Interviewer: The target is a DUF3783 domain-containing protein from Gemmiger: MKAHIVREPRCVLLWRVGADTPGYDALQRIARANKVQLRCVADGDLGALVGDLCAGRPAPDCAPLLAVPDTPALILSGMRHDNGELSAFLDTLKTAGFAVPVRCMVTPTNKSWTLAQLLMELAREHEAVTGKAEP

The starting design is a 71-residue minibinder: MIKVFLVSKRAFREFMRLMRYLREDLGFPFRELISDYDEYYRVEVFFEGSPEAEERFRAYLNEIIRYIQSQ

Predicted starting complex, target first:
């Protein structure tokens, strides 16, 4: 009986991903088939908490007075990692021609971070993995 | 109105100096809530006034944004 389990919203936050991104139509189709909400996020969302953005909760407009990561990213909420659901979703996207350099799961820890904090951490991790961490 | 700023540690002193000028010298009675993150400050600004006063306040905020971004 699983009636007491609180479920995270099934969504993907899309940073620097939109209609011009190769495979965007496939992303929309596959997300719909999996009951995954797509939410485009922009600079004005950088001050909002990741969990609030995933839930579609309103947040005040934001002006970033700092360097903002520009690498496209997917921030994925509500799909289970432990049963292969998340991996299957990402594999389906890749097969259909959609992939971005950076992907991250929403966790109990990072859902309380601002979008900016998460994106900066992801950018740092991405540079370390690619070996192109130049100033 | 409510506006959020994410301010680099490097820019924070100058940003707060300009906000202090807005409050103390220009007389805008806004409040601030400041949260310290590892790489930046999150500054939430609250201001309530007539539509005319809010328009003027927003214009000054835009000037501060442009100034800080030019640094």
């Amino acid at each position: 009986m699983k009636a007491h389990i609180v479920r995270e919203p099934r969504c993907v936050l899309l940073w620097r991903v939109g209609a011009d991104t190769p495979g965007y139509d496939a992303l929309q189709r596959i997300a719909r088939a999996n009951k995954v909400q797509l939410r485009c996020v922009a600079d004005g969302d950088l001050g909002a908490l990741v969990g609030d953005l995933c839930a579609g909760r309103p947040a005040p407009d934001c002006a970033p007075l700092l360097a903002v990561p520009d690498t496209p990213a997917l921030i994925l909420s509500g799909m289970r990692h432990d049963n292969g659901e998340l991996s299957a979703f990402l594999d389906t996207l890749k097969t259909a021609g959609f992939a971005v350099p950076v992907r991250c799961m929403v966790t109990p820890t990072n859902k309380s971070w601002t979008l900016a904090q998460l994106l900066m951490e992801l950018a740092r991790e991405h540079e370390a993995v690619t070996g192109k961490a130049e100033p | 109105m409510i506006k959020v700023f994410l301010v680099s540690k490097r820019a924070f002193r100058e940003f707060m100096r300009l906000m202090r000028y807005l409050r103390e010298d220009l007389g805008f009675p806004f409040r601030e809530l400041i949260s310290d993150y590892d790489e930046y400050y999150r500054v939430e600004v609250f201001f309530e006034g007539s539509p005319e006063a809010e328009e003027r306040f927003r214009a000054y905020l835009n000037e501060i944004i442009r100034y800080i971004q030019s640094q």

Where do they meet?

Designer: All structures and outcomes here are computed predictions, not measurements. The binder's first strand pairs, backbone to backbone, with the target stretch from D61 to L65. Binder V4 and L6 point one way, between them meeting target P60, C62, L46, G47 and L66. On the other face, binder F5, F15, I65 and I68 gather around target L65. The binder's third strand and the loop before it reach target T114, M120 and R124.

Interviewer: That design is our incumbent, the best so far. In the first round, does its L6R variant still hold onto the target as well?

Designer: Yes, about as well, in the prediction. Leucine lies against target L46, G47, C62 and L66, with backbone hydrogen bonds to A63 and L65. Arginine makes no lasting contact and the binder sits differently, so this doesn't show that the original site accepts a charge. The incumbent stays.

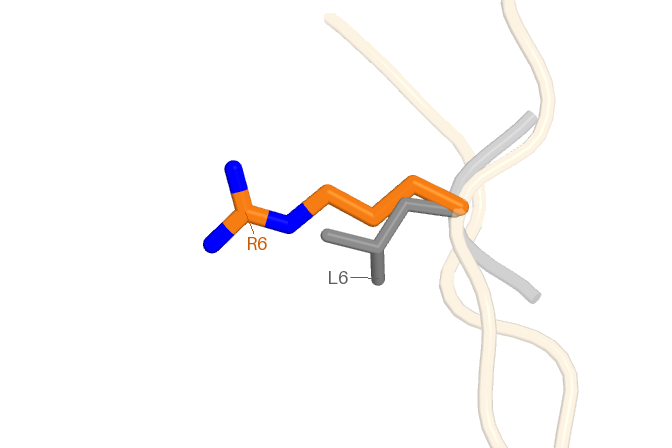
L6R, with the old binder laid onto the new pose, the old side chain gray and the new orange; target residues, blue in close-ups, are too distant to appear. Each close-up shows one of several predicted models, with close polar atoms joined by dashes; the text follows the consensus of the predictions, so the two can differ.

Interviewer: Is I68L a mutation I'd regret ordering, binding-wise?

Designer: Not really; predicted binding is about unchanged. Both isomers rest on target L65 from the binder's second helix. Binder Q69 gains a hydrogen bond to the backbone of target P64, without a clear benefit, so I68 stays.

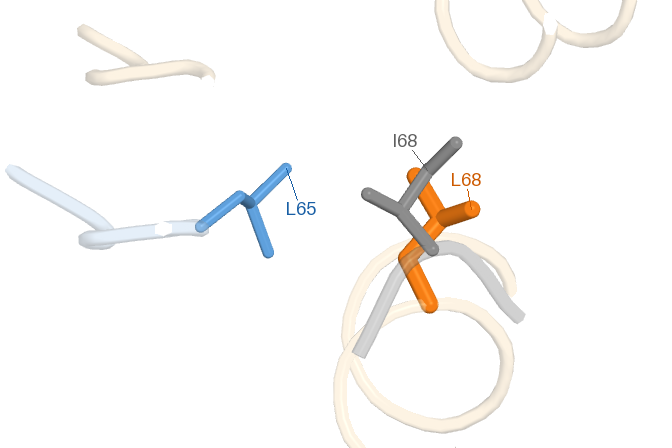
I68L beside target L65.

Interviewer: Does K3S help or hurt?

Designer: It hurts predicted binding badly. This first-strand lysine forms a salt bridge with target D61, whereas serine has no steady partner. Binder V4 also loses its backbone hydrogen bond to D61, suggesting that the charge pair helps fasten this end of the strand. A new contact between binder Y40 and target A116 doesn't compensate.

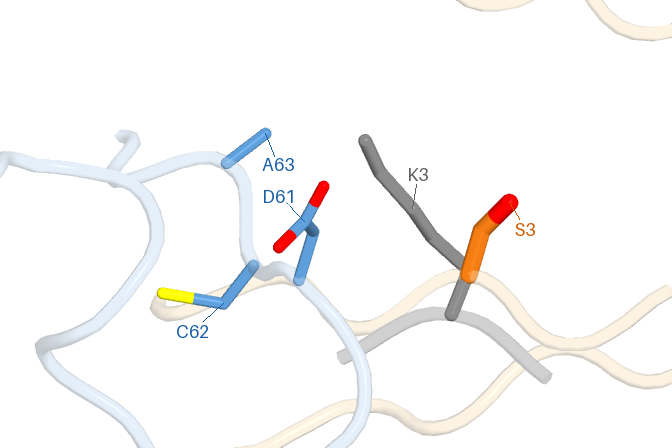
K3S with target D61, C62 and A63.

Interviewer: Does the Q69R variant hold on as well as before?

Designer: Yes, and it's predicted to hold even better. Glutamine, near the end of the second helix, only grazes target P64 and L65. Arginine hydrogen-bonds to the P64 backbone and lies against L65. Its length probably lets it do both, with a hydrocarbon stem for packing and a tip that donates hydrogen bonds. The Q69R design becomes the incumbent.

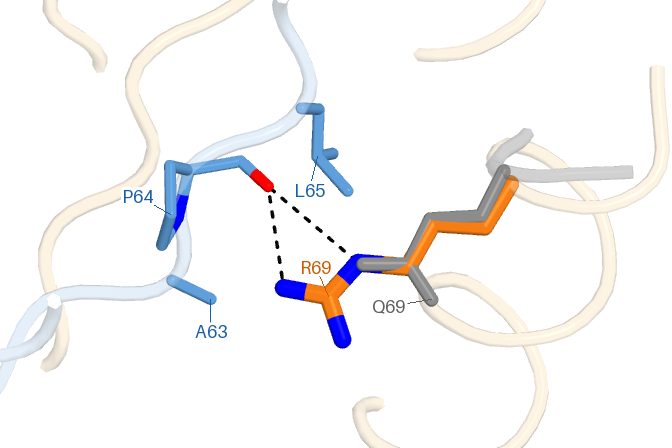
Q69R with target A63, P64 and L65.

Interviewer: Would I regret ordering Y40L on top of that?

Designer: Probably; modelled binding gets worse. The third-strand tyrosine touches target L66 and M120 and hydrogen-bonds to T114. Leucine keeps L66 and picks up A116 and Q117, but gives up M120 and T114. It may lack the ring's reach, though contacts also shift elsewhere, with binder I2 leaving target P60. Tyrosine stays.

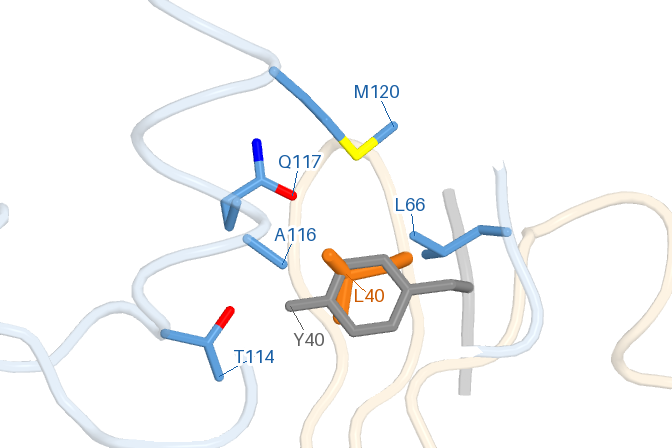
Y40L among target L66, T114, A116, Q117 and M120.

Interviewer: Does E14D help or hurt?

Designer: Neither, by the prediction. In the binder's first helix, neither acid engages the target consistently, which may be why shortening the side chain matters little. A contact between binder Y37 and target T114 disappears at no evident cost. The incumbent stands.

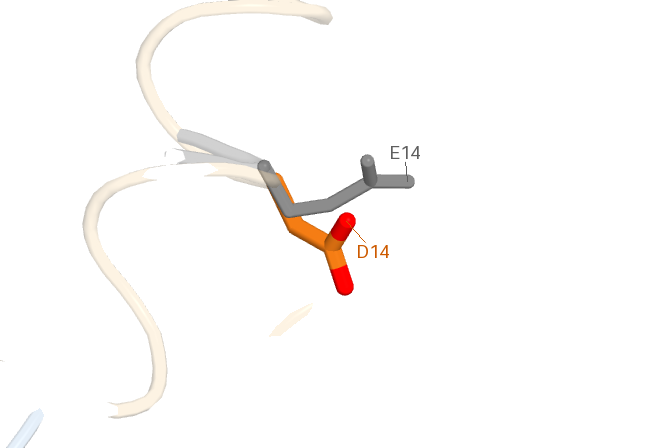
E14D, with no target residue near enough to show.

Interviewer: With S8A, does the binder hold on as well?

Designer: Yes, it's expected to hold about as well. In the loop after the first strand, both residues touch target L66 and make a backbone hydrogen bond with L65. The serine hydroxyl looks dispensable, but removing it gains nothing, so S8 remains.

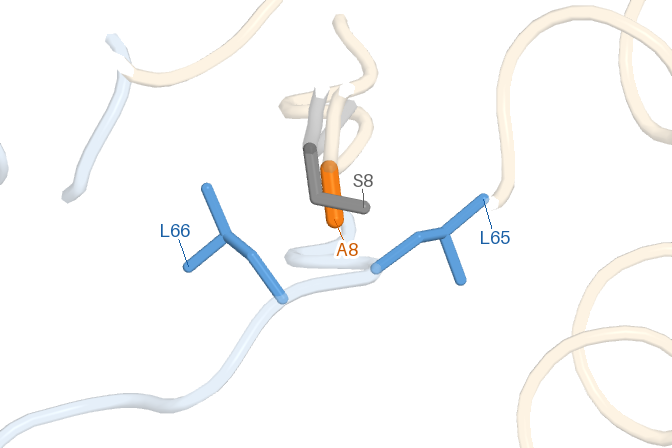
S8A beside target L65 and L66.

Interviewer: And would I regret S8T?

Designer: Not really; computed binding hardly moves. Threonine keeps the contact with target L66 but loses the backbone bond to L65. That bond, at the edge of the paired stretch, seems to be one the binder can spare. The mutation isn't kept.

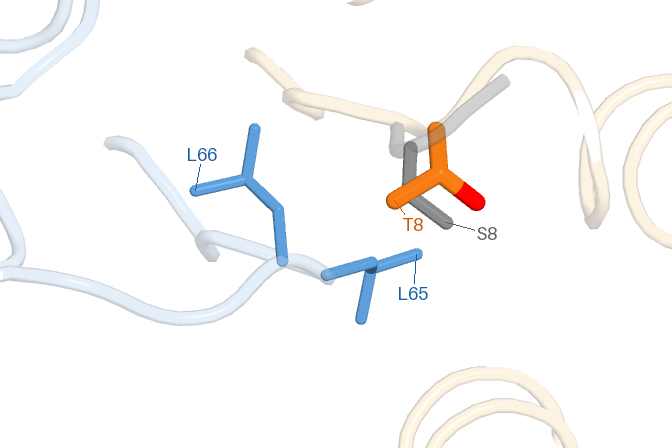
S8T beside target L65 and L66.

Interviewer: Is E39Q a help or a hindrance?

Designer: Neither, as modelled. The binder's loop glutamate forms a salt bridge with target R124, and neutral glutamine lets go of it. Perhaps water competes well for these charges, leaving the pair little net value. Compare K3S: salt bridges need not be equally important. E39 stays.

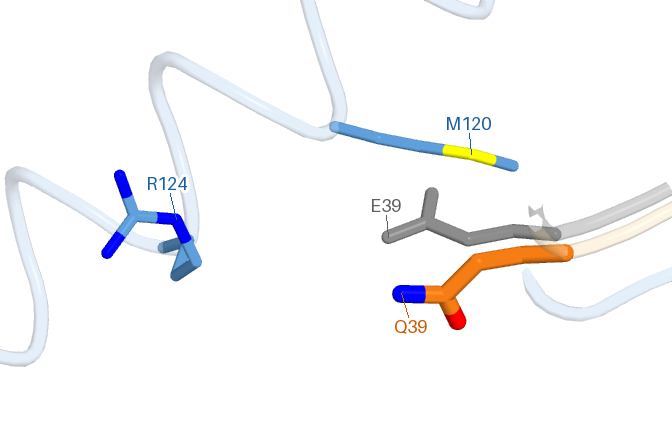
E39Q with target M120 and R124.

Interviewer: Does the E44L variant keep the incumbent's hold?

Designer: No, it's predicted to hold far less well. The third-strand glutamate merely brushes target P60, and leucine has no stable contact. Binder V7 settles against target L65 while binder Y37 leaves target T114, but that same loss is harmless with E14D. The contacts don't explain so large a drop.

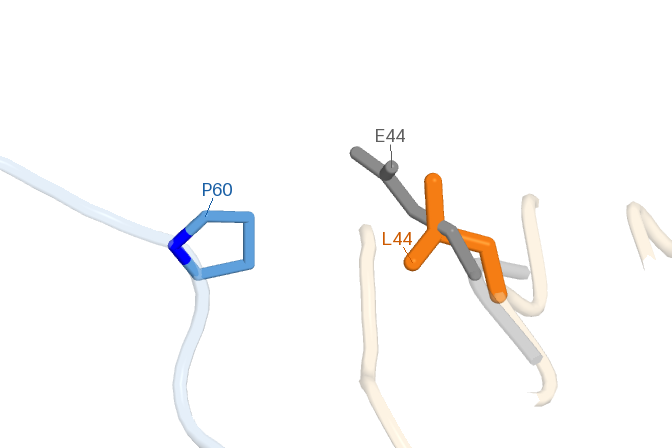
E44L near target P60.

Interviewer: Is V7Y an order I'd regret?

Designer: Probably; predicted binding gets much worse. In the incumbent, this first-strand valine only skims target L65 and L66. With tyrosine, the binder can't be placed reliably, so there are no new contacts to read. One possibility is that the large ring doesn't fit beside the paired strands.

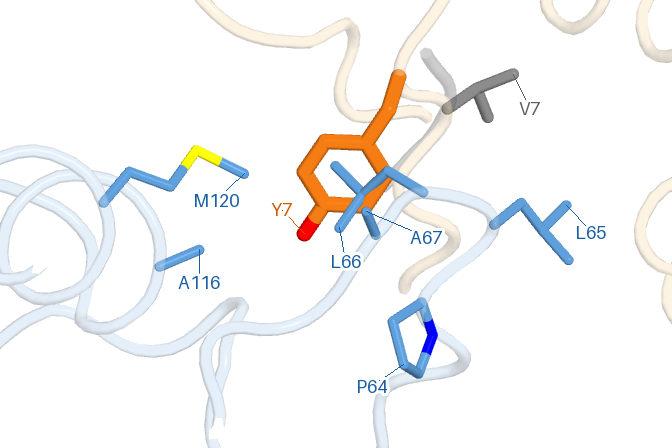
The V7Y variant laid onto the earlier design's pose, with target P64, L65, L66, A67, A116 and M120.

Interviewer: Does V4K help or hurt?

Designer: It hurts severely in the prediction. Valine sits against target P60 and C62 while its backbone bonds to D61 and A63. The lysine variant has no trustworthy arrangement on the target. Valine favors strands and suits nonpolar neighbors, so a long, charged replacement plausibly upsets both pairing and packing.

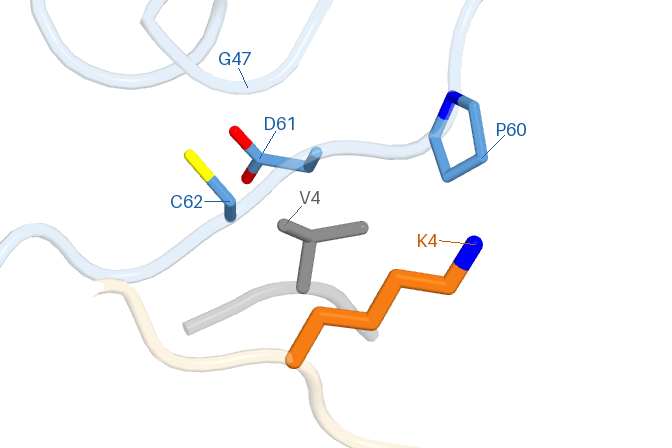
V4K with target G47, P60, D61 and C62.

Interviewer: Does the L6F variant hold on as well as the incumbent?

Designer: No, its computed hold is far weaker. Phenylalanine retains all of leucine's contacts and adds target A116. However, binder R42 loses its hydrogen bond to the target G47 backbone, and binder Y37 and R69 come away from target T114 and L65, respectively. I infer that the ring wedges neighboring parts of the interface apart.

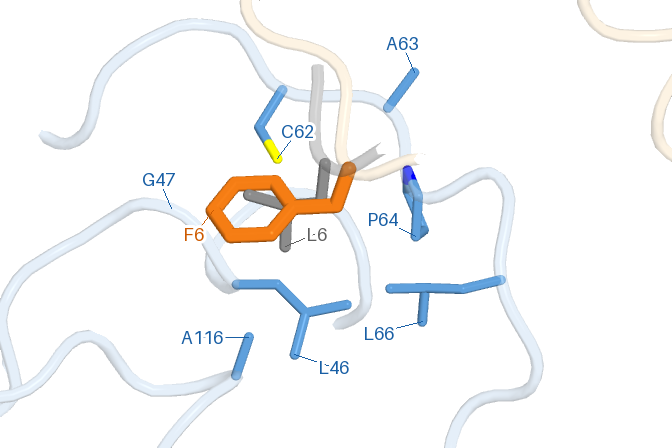
L6F among target L46, G47, C62, A63, P64, L66 and A116.

Interviewer: Would I be sorry I ordered I65F?

Designer: Probably; expected binding falls sharply. Either residue reaches target A63 and L65 from the second helix. With phenylalanine, though, binder F5 loses target L65, and binder R69 loses its bond to the target P64 backbone. The added bulk seems to disturb a closely fitted cluster.

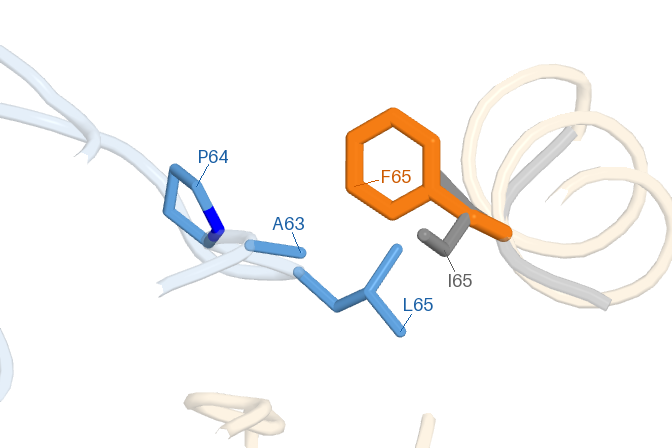
I65F with target A63, P64 and L65.

Interviewer: What about L6V, help or hurt?

Designer: Neither, in predicted binding. Valine preserves both backbone bonds and the packing with target L46, C62 and L66, trading G47 for P64. Nearby, binder V7 gains contact with target L65 as binder R69 loses it. In this pose, a smaller aliphatic side chain appears easier to accommodate than a ring. The incumbent still carries only Q69R.

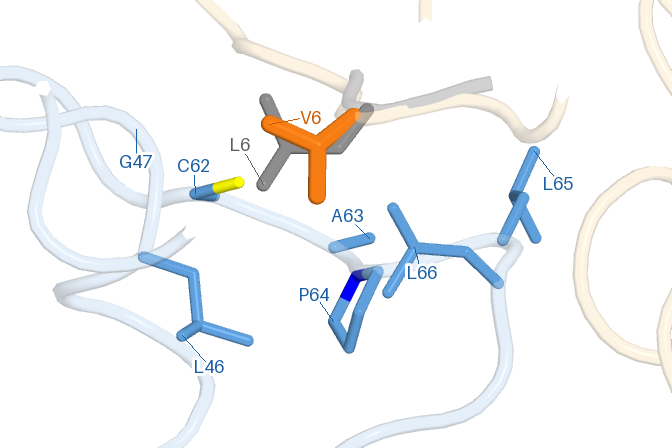
L6V among target L46, G47 and C62 through L66.

Interviewer: Does the binder hold on as well with F5Y?

Designer: No, far less well, according to the prediction. Both first-strand rings contact target A63 and L65. With tyrosine, binder I65 loses target A63 and the strand's beginning shifts: binder M1 replaces I2 against target P60, and binder K3 meets target C62 and A63. The added hydroxyl may be hard to house in this nonpolar cluster.

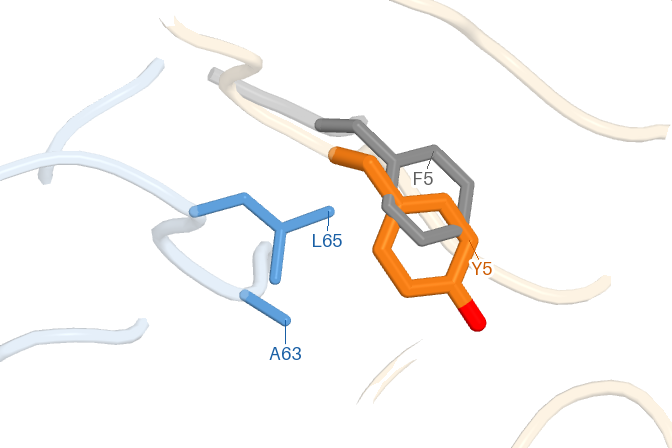
F5Y beside target A63 and L65.

Interviewer: Is Y40F something I'd regret ordering?

Designer: No, it improves predicted binding. Removing the hydroxyl sacrifices the hydrogen bond to target T114, but the ring keeps L66 and M120 and adds A116 and Q117. Leucine makes those same additions yet loses M120 and fares worse. That suggests the patch prefers a nonpolar ring broad enough to span all four. Y40F joins the incumbent.

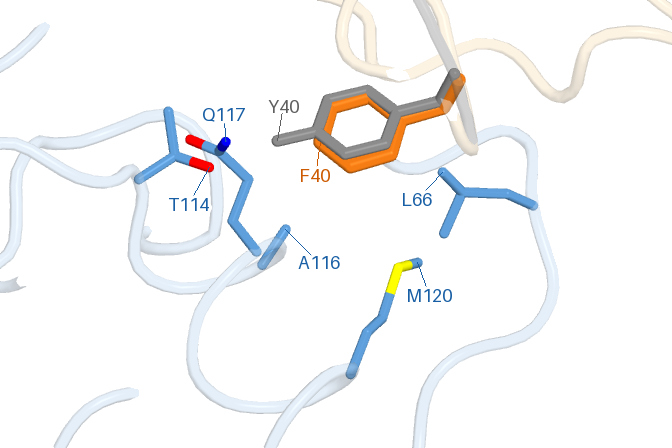
Y40F among target L66, T114, A116, Q117 and M120.

Interviewer: Does A11K help or hurt in this round?

Designer: Neither; computed binding is much the same. The first-helix alanine has no regular contact with the target, and lysine only just reaches target L65, apparently too lightly to matter. A11 stays.

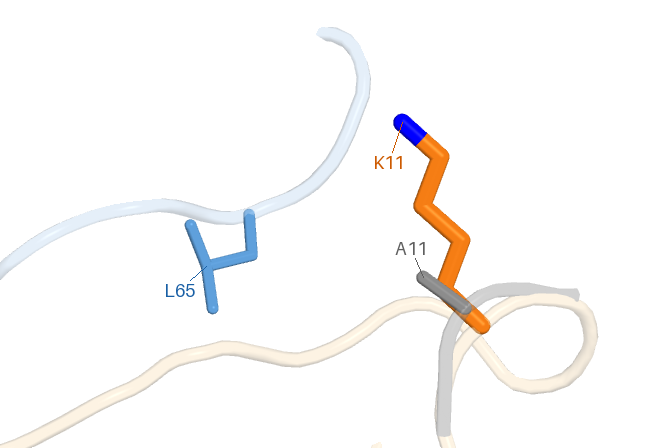
A11K near target L65.

Interviewer: Which design comes out best overall?

Designer: The one carrying Q69R and Y40F: MIKVFLVSKRAFREFMRLMRYLREDLGFPFRELISDYDEFYRVEVFFEGSPEAEERFRAYLNEIIRYIRSQ

It is predicted to bind far better than the starting design, and its interface is modelled with confidence.

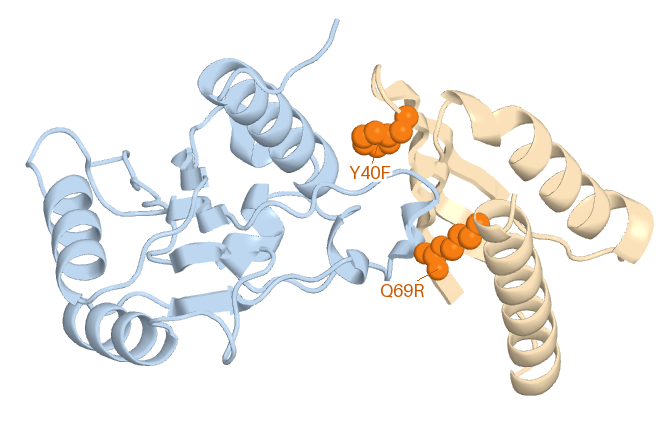
The whole final complex, with the target pale blue, the binder pale orange and the side chains from Y40F and Q69R as orange spheres.

Interviewer: So what does this target want from a binder?

Designer: The predictions favor a strand paired with target D61 through L65. Along that binder strand, they favor lysine at 3 to meet target D61, a compact nonpolar residue at 4, phenylalanine at 5, and leucine or valine at 6. Around target L65, they favor binder isoleucine at 65, isoleucine or leucine at 68, and arginine at 69, which also reaches the target P64 backbone. At binder position 40, phenylalanine does best of those tried, covering target L66, A116, Q117 and M120.

Binder positions 8, 11, 14 and 39 tolerate the mutations tried. The predictions argue against aromatic rings at 6, 7 and 65, a hydroxyl on the ring at 5, serine at 3, lysine at 4, and leucine at 40 or, for unclear reasons, at 44. Overall, they favor added contact at the flanks that leaves the central strand and its close packing undisturbed.